The nanobody covers a patch of strands and adjoining loops, mixing hydrophobic, polar and charged side chains, on a Flavobacterium carboxypeptidase-like regulatory domain-containing protein.

Target: MKQLLYISFFLFSILSFGQNIKTKTIKVFVFGSVSYIKTQIPVFEADILIYTDGRVRETKTDKDGKFQIEVKEGDELIFSVLGYDEQKILITDKNCYKIFLWSKDFDVWESRKTFKKNRRYYRKLEKEILKKEKKGIYDCFD

Starting nanobody: QVQLQESGGGLVQPGGSLRLSCAASGTIISRNTMGWYRQAPGKERELVASITPGGKIGYAESVEGRFTISRDNVKNTLYLQMNSLKPEDTAMYYCRDFPNDSWGQGTQVTVSS

Co-folded model of the target and the binder:
């Protein structure tokens, strides 16, 4: 009798929350294009504006290009990221997402010397990112 | 070279209204994501409202239904209509040109009984 009451009360509370509140926390990895390399790399420590159904929130990616945010299944998220074109995703039953951004075109002149220096830097960074990818740092487990 | 100048702040009673303006030069606000932020003493600056080039508008939960962001592309000016003001809305308000990471000097809004 008492065990059935506790189980019934517990199940009722869980079902009530679960069915009335479909909010969940998701993990998002943000990658962006860079002119010097083919690999899109994490967008580190960047401000992100996230629009959902008349609301806007601001967050920042960490040193791995990752952030977390509360959403509901069926939400459409629009991302505005400094220096990149907007992107949209639909939230499904998954709890981890990778988004891939393309740099906005900028009319920026750089010398041949500066170009070579930047390409060397980004090729080195690319190797580091590929090593981290093989170690599973950017994996979604769901 | 982007310059943003906020105006329209002031002292107002709870329940009152104010309209903030952000006049922009050196940028075309209709082509950029633009936002209003606020900072109360001792607190971090927080996003209040934002508008994208495509006209997508978003509000922070704390101001939804009370504040309205808009822009006038001819005057190159961003607006924030603030209605039903509360003491909690007291802050320095800033506009931001998001792609250029440019900020205005701010305008003070004080809501006091």

All structures are computed, and each binding change reflects a model's judgment of the interface, not a measurement. Numbering runs sequentially along each chain, and every substitution is in the nanobody.

Which direction does predicted binding move with Thr33 to Ile, Gly58 to Ile and Tyr59 to His? Thr33 in CDR1 grazes target Leu49, Tyr51, Ser80 and Glu86. In CDR2, Gly58 lies against target Tyr51 and Gly54 through Val56, while Tyr59 pairs backbones with Gly54 and Val56.

Sharply downward. The model cannot place this variant reliably, so the cause is unclear, and the starting design remains the running best.

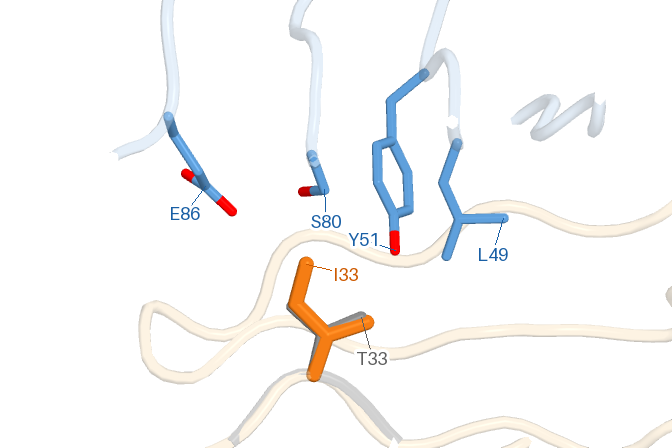
Thr33 to Ile is overlaid on the earlier pose near target Leu49, Tyr51, Ser80 and Glu86, with the old side chain gray, the new orange and the target blue. Each close-up shows one of several predicted models, with close polar atoms joined by dashes; the text goes by what most predictions agree on, which may be fewer bonds.

In which direction do Thr33 to Met, Gly58 to Trp and Phe98 to Val shift predicted affinity? The first two sites touch the target lightly, while Phe98 in CDR3 rests against target Asp47, Leu49, Val81 and Leu82.

Steeply downward, again without a dependable pose. Crowding at 58 or lost packing at 98 could contribute. None is kept.

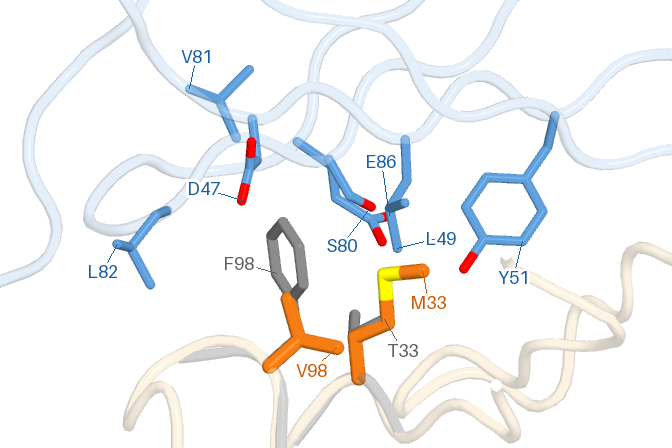
Phe98 to Val and Thr33 to Met are overlaid on the earlier pose near target Asp47, Leu49, Tyr51 and Leu82.

How would Pro99 to Thr change the interaction? This CDR3 proline only brushes target Leu82.

It is predicted to strengthen it, making a new running best. Thr99 merely grazes target Leu82 and Lys104, but nanobody Thr33 and Thr52 gain hydrogen bonds to target Ser80 and Glu86, respectively. Nanobody Phe98 trades target Leu82 for Ile48. Removing the rigid proline may let the loops settle differently.

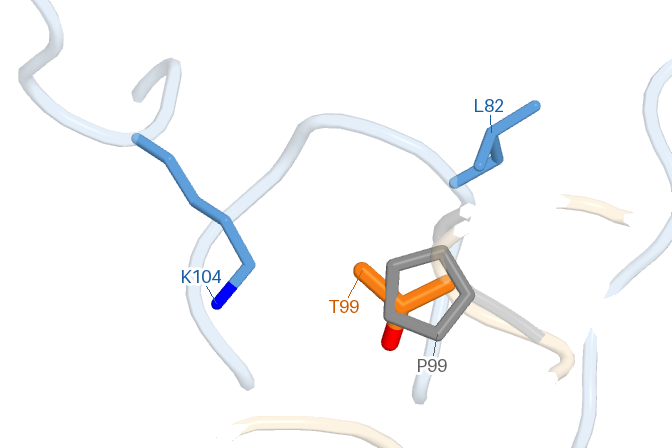
Pro99 to Thr is shown with target Leu82 and Lys104.

Which way does modelled binding move with Lys56 to Leu, Ile57 to Val and Gly58 to His, all in CDR2? Lys56 leans on target Tyr51 and Ile78, and the other two skim Tyr51 and Gly54.

Far downward, so all are dropped. No reliable pose emerges, though histidine may not fit where glycine sat.

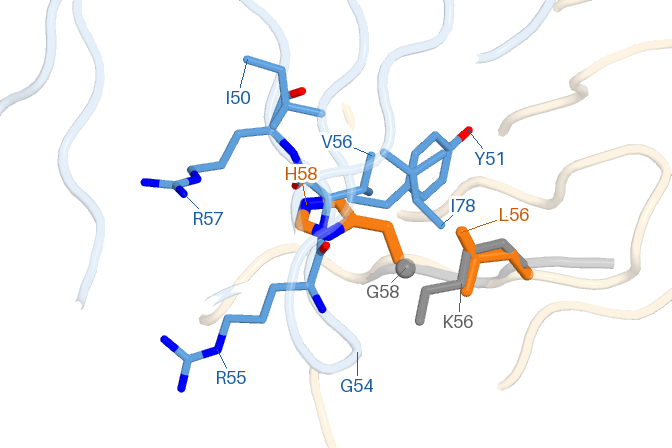
Lys56 to Leu and Gly58 to His are overlaid on the earlier pose near target Tyr51, Gly54, Val56 and Ile78.

Where do Pro53 to Tyr, Gly54 to Ala and Phe98 to Tyr send affinity? The CDR2 pair grazes target Glu86, while Phe98 covers target Asp47, Ile48, Leu49, Ser80 and Val81.

Downward; predicted affinity drops and the running best stands. Nanobody Tyr53 reaches target Glu86 and Lys104, but Tyr98 packs only against Leu49, and nanobody Thr33 loses its bond to Ser80. Those losses may outweigh the gain.

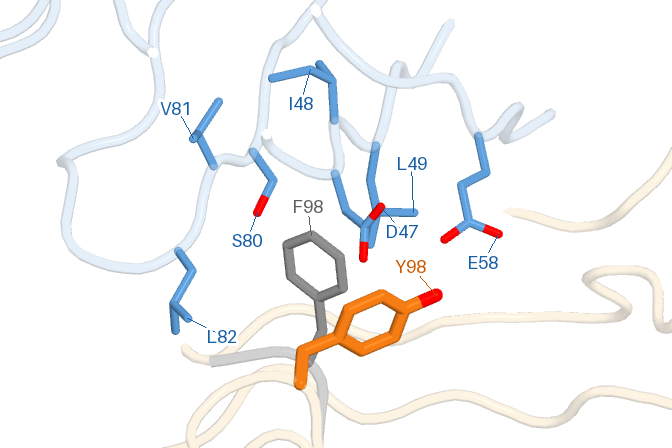
Phe98 to Tyr is shown with target Asp47, Ile48, Leu49, Ser80 and Val81.

How would Thr52 to Glu affect the interaction? This CDR2 threonine sits against target Tyr51 and Glu86, hydrogen-bonding to the latter.

The model expects it to strengthen, and the substitution is carried forward. Glu52 hydrogen-bonds to target Tyr51 and Ser80, while nanobody Thr33 gives up Ser80, Ser50 loses packing and Thr99 settles onto target Leu82. A longer side chain accepting bonds from both hydroxyls apparently outweighs the nearby negative charge of target Glu86.

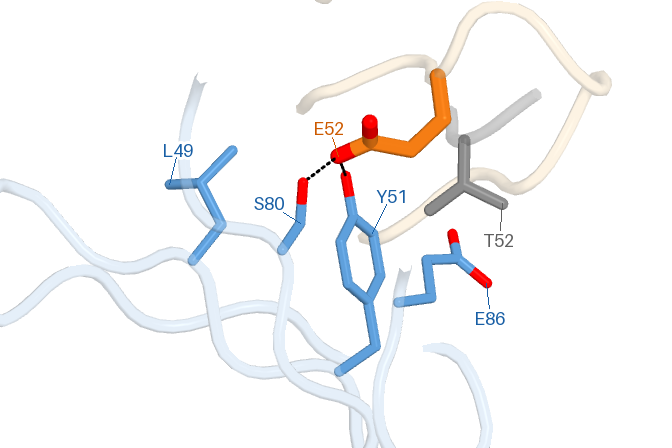
Thr52 to Glu is shown with target Leu49, Tyr51, Ser80 and Glu86.

Which direction does binding move with Thr99 to Tyr? The threonine now rests on target Leu82.

Nowhere; the prediction stays about flat, and threonine is retained. Tyrosine meets the same leucine, so its ring seems to add little.

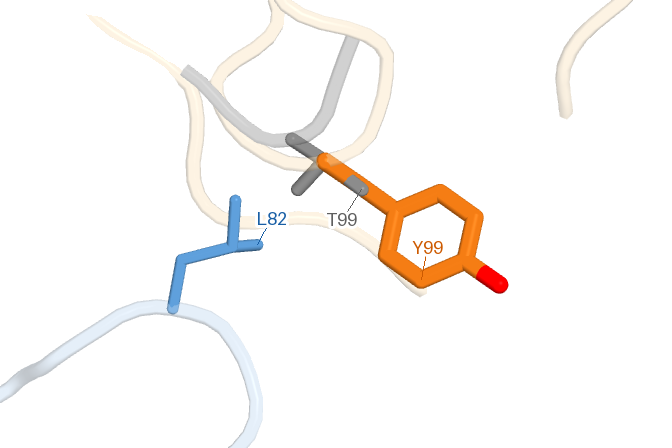
Thr99 to Tyr is shown with target Leu82.

In which direction do Ser50 to Glu, Gly58 to Asn and Thr99 to Val shift affinity? Ser50 in CDR2 hydrogen-bonds to target Tyr51, Gly58 skims the stretch around target Val56, and Thr99 contacts target Leu82.

Downward; predicted affinity plunges, and none is kept. The pose is too uncertain to read. Every variant replacing Gly58 has fared this way, suggesting a tight space, although it never changes alone.

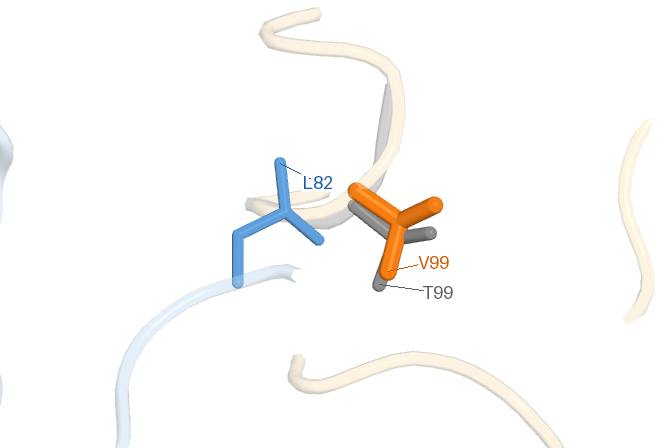
Thr99 to Val is overlaid on the earlier pose beside target Leu82.

How would Thr33 to Ser, Glu52 to Gln and Thr99 to Ile change the interaction? Thr33 brushes target Leu49 and Ser80, Glu52 bonds to Tyr51 and Ser80, and Thr99 lies on Leu82.

They are predicted to weaken it greatly and are discarded. Gln52 keeps target Tyr51 but loses Ser80, Ser33 has no lasting contact, and Ile99 only grazes Leu82. The amide may be a poorer acceptor than the carboxylate, but this step cannot separate the causes.

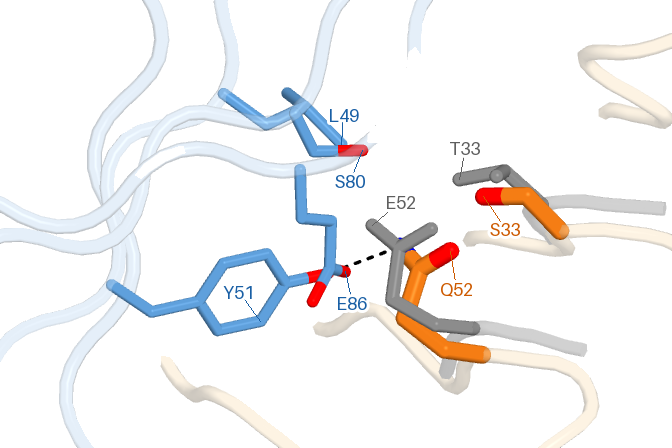
Glu52 to Gln and Thr33 to Ser are shown with target Leu49, Tyr51, Ser80 and Glu86.

Which way does binding move with Thr33 to Lys, Ile51 to Leu and Tyr59 to His? Thr33 grazes target Leu49 and Ser80, Ile51 in CDR2 grazes target Tyr51, and Tyr59 pairs backbones with target Gly54 and Val56.

Far downward in the model, leaving the running best unchanged. With no trustworthy pose, contacts cannot explain the fall.

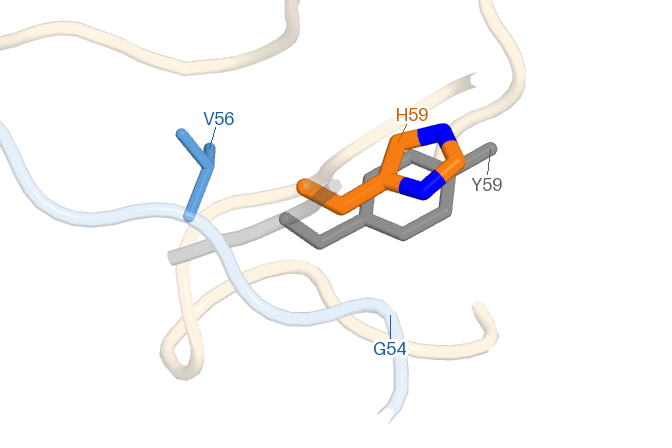
Tyr59 to His is shown with target Gly54 and Val56.

Where do Lys56 to Leu, Tyr59 to Thr and Phe98 to Trp send affinity? Lys56 leans on target Tyr51 and Ile78, Tyr59 makes its backbone bonds, and Phe98 by now packs only against target Leu49.

Upward; predicted affinity rises, and all three join the running best. Leu56 and Thr59 preserve their predecessors' contacts. Trp98 spreads across target Asp47, Ile48, Leu49 and Leu82 and hydrogen-bonds to Glu58, while nanobody Arg96 loses its salt bridge to Asp47. The broad indole with its NH donor is a plausible contributor, though leucine also suits its hydrophobic neighbors.

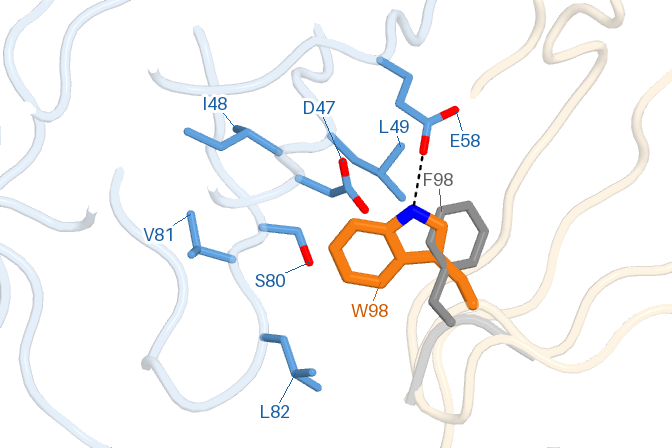
Phe98 to Trp is shown with target Asp47, Ile48, Leu49, Glu58 and Leu82.

How would Ile57 to Lys alter the interaction? The isoleucine just brushes target Tyr51 and Gly54.

It likely wouldn't, the model says, so isoleucine stays. Lysine makes the same glancing contacts, apparently finding no partner for its charge.

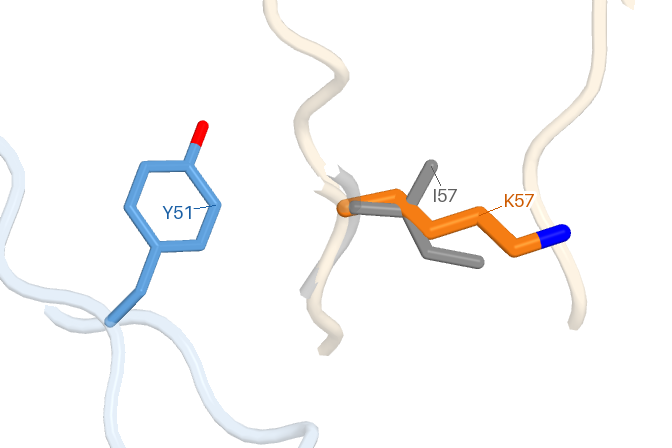
Ile57 to Lys is shown with target Tyr51.

Which direction does binding move with Asn100 to Leu? This CDR3 residue has no persistent target contact.

Predicted binding stays roughly level, and the substitution is left behind. Leucine also seems out of the target's reach.

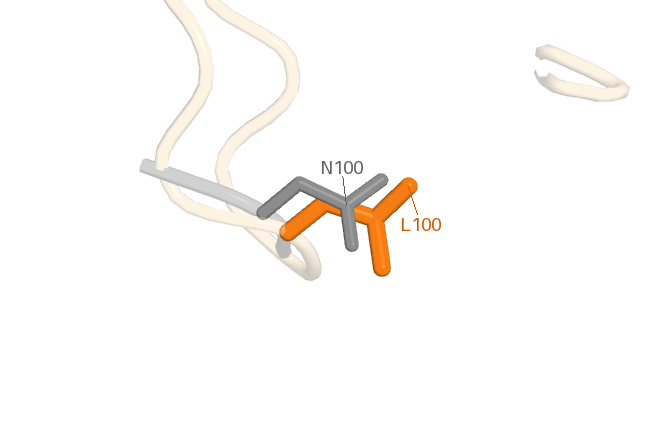
Asn100 to Leu is shown with no target residue close enough to draw.

In which direction do Ile51 to Val, Leu56 to Met and Arg96 to Ser shift affinity? Ile51 grazes target Tyr51, Leu56 meets Tyr51 and Ile78, and Arg96 in CDR3 forms a salt bridge with target Glu58.

Downward; computed affinity drops, and the running best holds. Val51 and Met56 keep the old contacts while Ser96 loses touch, making the missing salt bridge the likeliest cause.

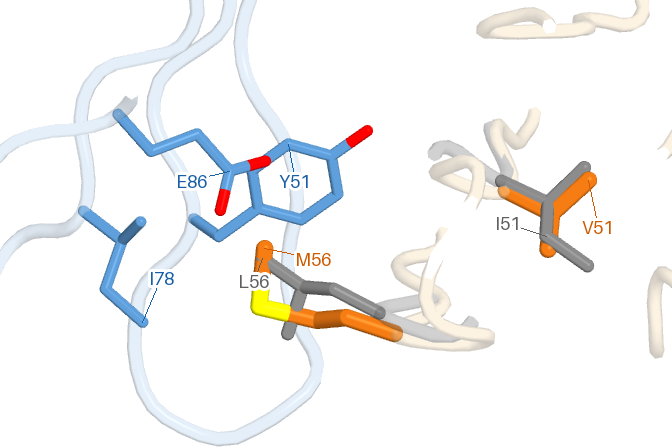
Leu56 to Met and Ile51 to Val are shown with target Tyr51, Ile78 and Glu86.

How would Glu52 to Thr, Thr59 to Tyr and Trp98 to Phe change the interaction? Glu52 bonds to target Tyr51 and Ser80, Thr59 pairs backbones with the target, and Trp98 covers the Leu49 patch while bonding to Glu58.

They are predicted to weaken it severely and are not adopted. The backbone pairing survives, but Thr52 makes no hydrogen bonds and Phe98 retains only target Leu49. Restored packing by nanobody Ser50 and the return of Arg96's bridge to target Asp47 apparently cannot compensate.

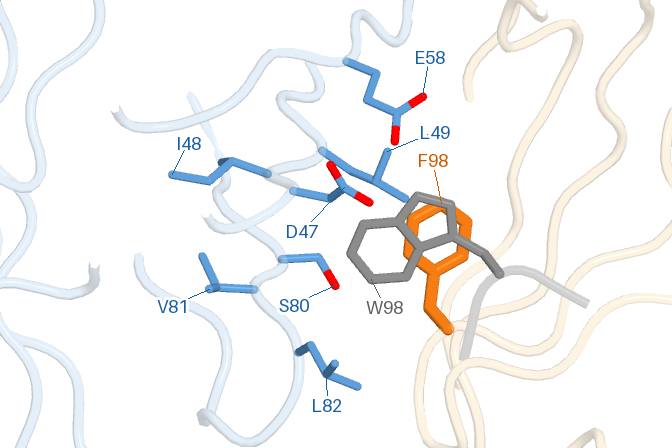
Trp98 to Phe is shown with target Asp47, Ile48, Leu49, Glu58 and Leu82.

The overall best carries Thr52 to Glu, Lys56 to Leu, Tyr59 to Thr, Phe98 to Trp and Pro99 to Thr. It has a confidently modelled interface and is predicted to bind far better than the start.

Final nanobody: QVQLQESGGGLVQPGGSLRLSCAASGTIISRNTMGWYRQAPGKERELVASIEPGGLIGTAESVEGRFTISRDNVKNTLYLQMNSLKPEDTAMYYCRDWTNDSWGQGTQVTVSS

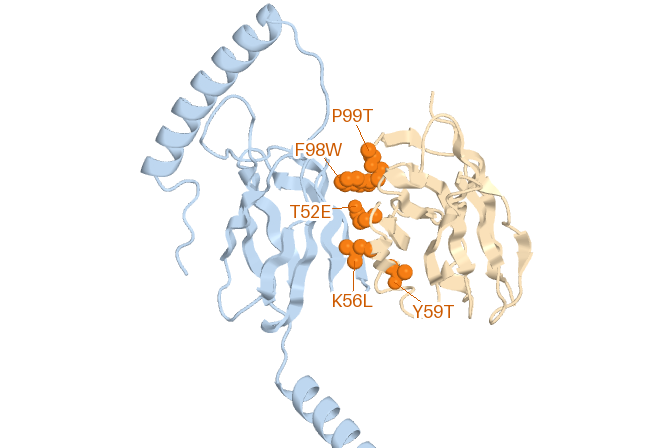
The final complex shows the target in pale blue, the nanobody in pale orange and the changed side chains as orange spheres.

What does this target want from a binder? The predictions favor hydrogen bonding to target Tyr51 and Ser80, with glutamate at nanobody position 52 and serine at 50. They favor threonine over proline at 99 and, as a group, leucine at 56 against target Tyr51 and Ile78, threonine at 59 pairing backbones with Gly54 and Val56, and tryptophan at 98 over the Leu49 patch. Target Glu58 is met by nanobody Arg96, Trp98 and framework Tyr37. Framework Leu47 rests on target Val56, while Glu61 and Glu64 form salt bridges with target Arg55.

The predictions discourage replacing nanobody Gly58, Thr33 or Arg96, though that evidence comes only from combined substitutions. The changes tried at the peripheral positions 57 and 100 offer no predicted gain.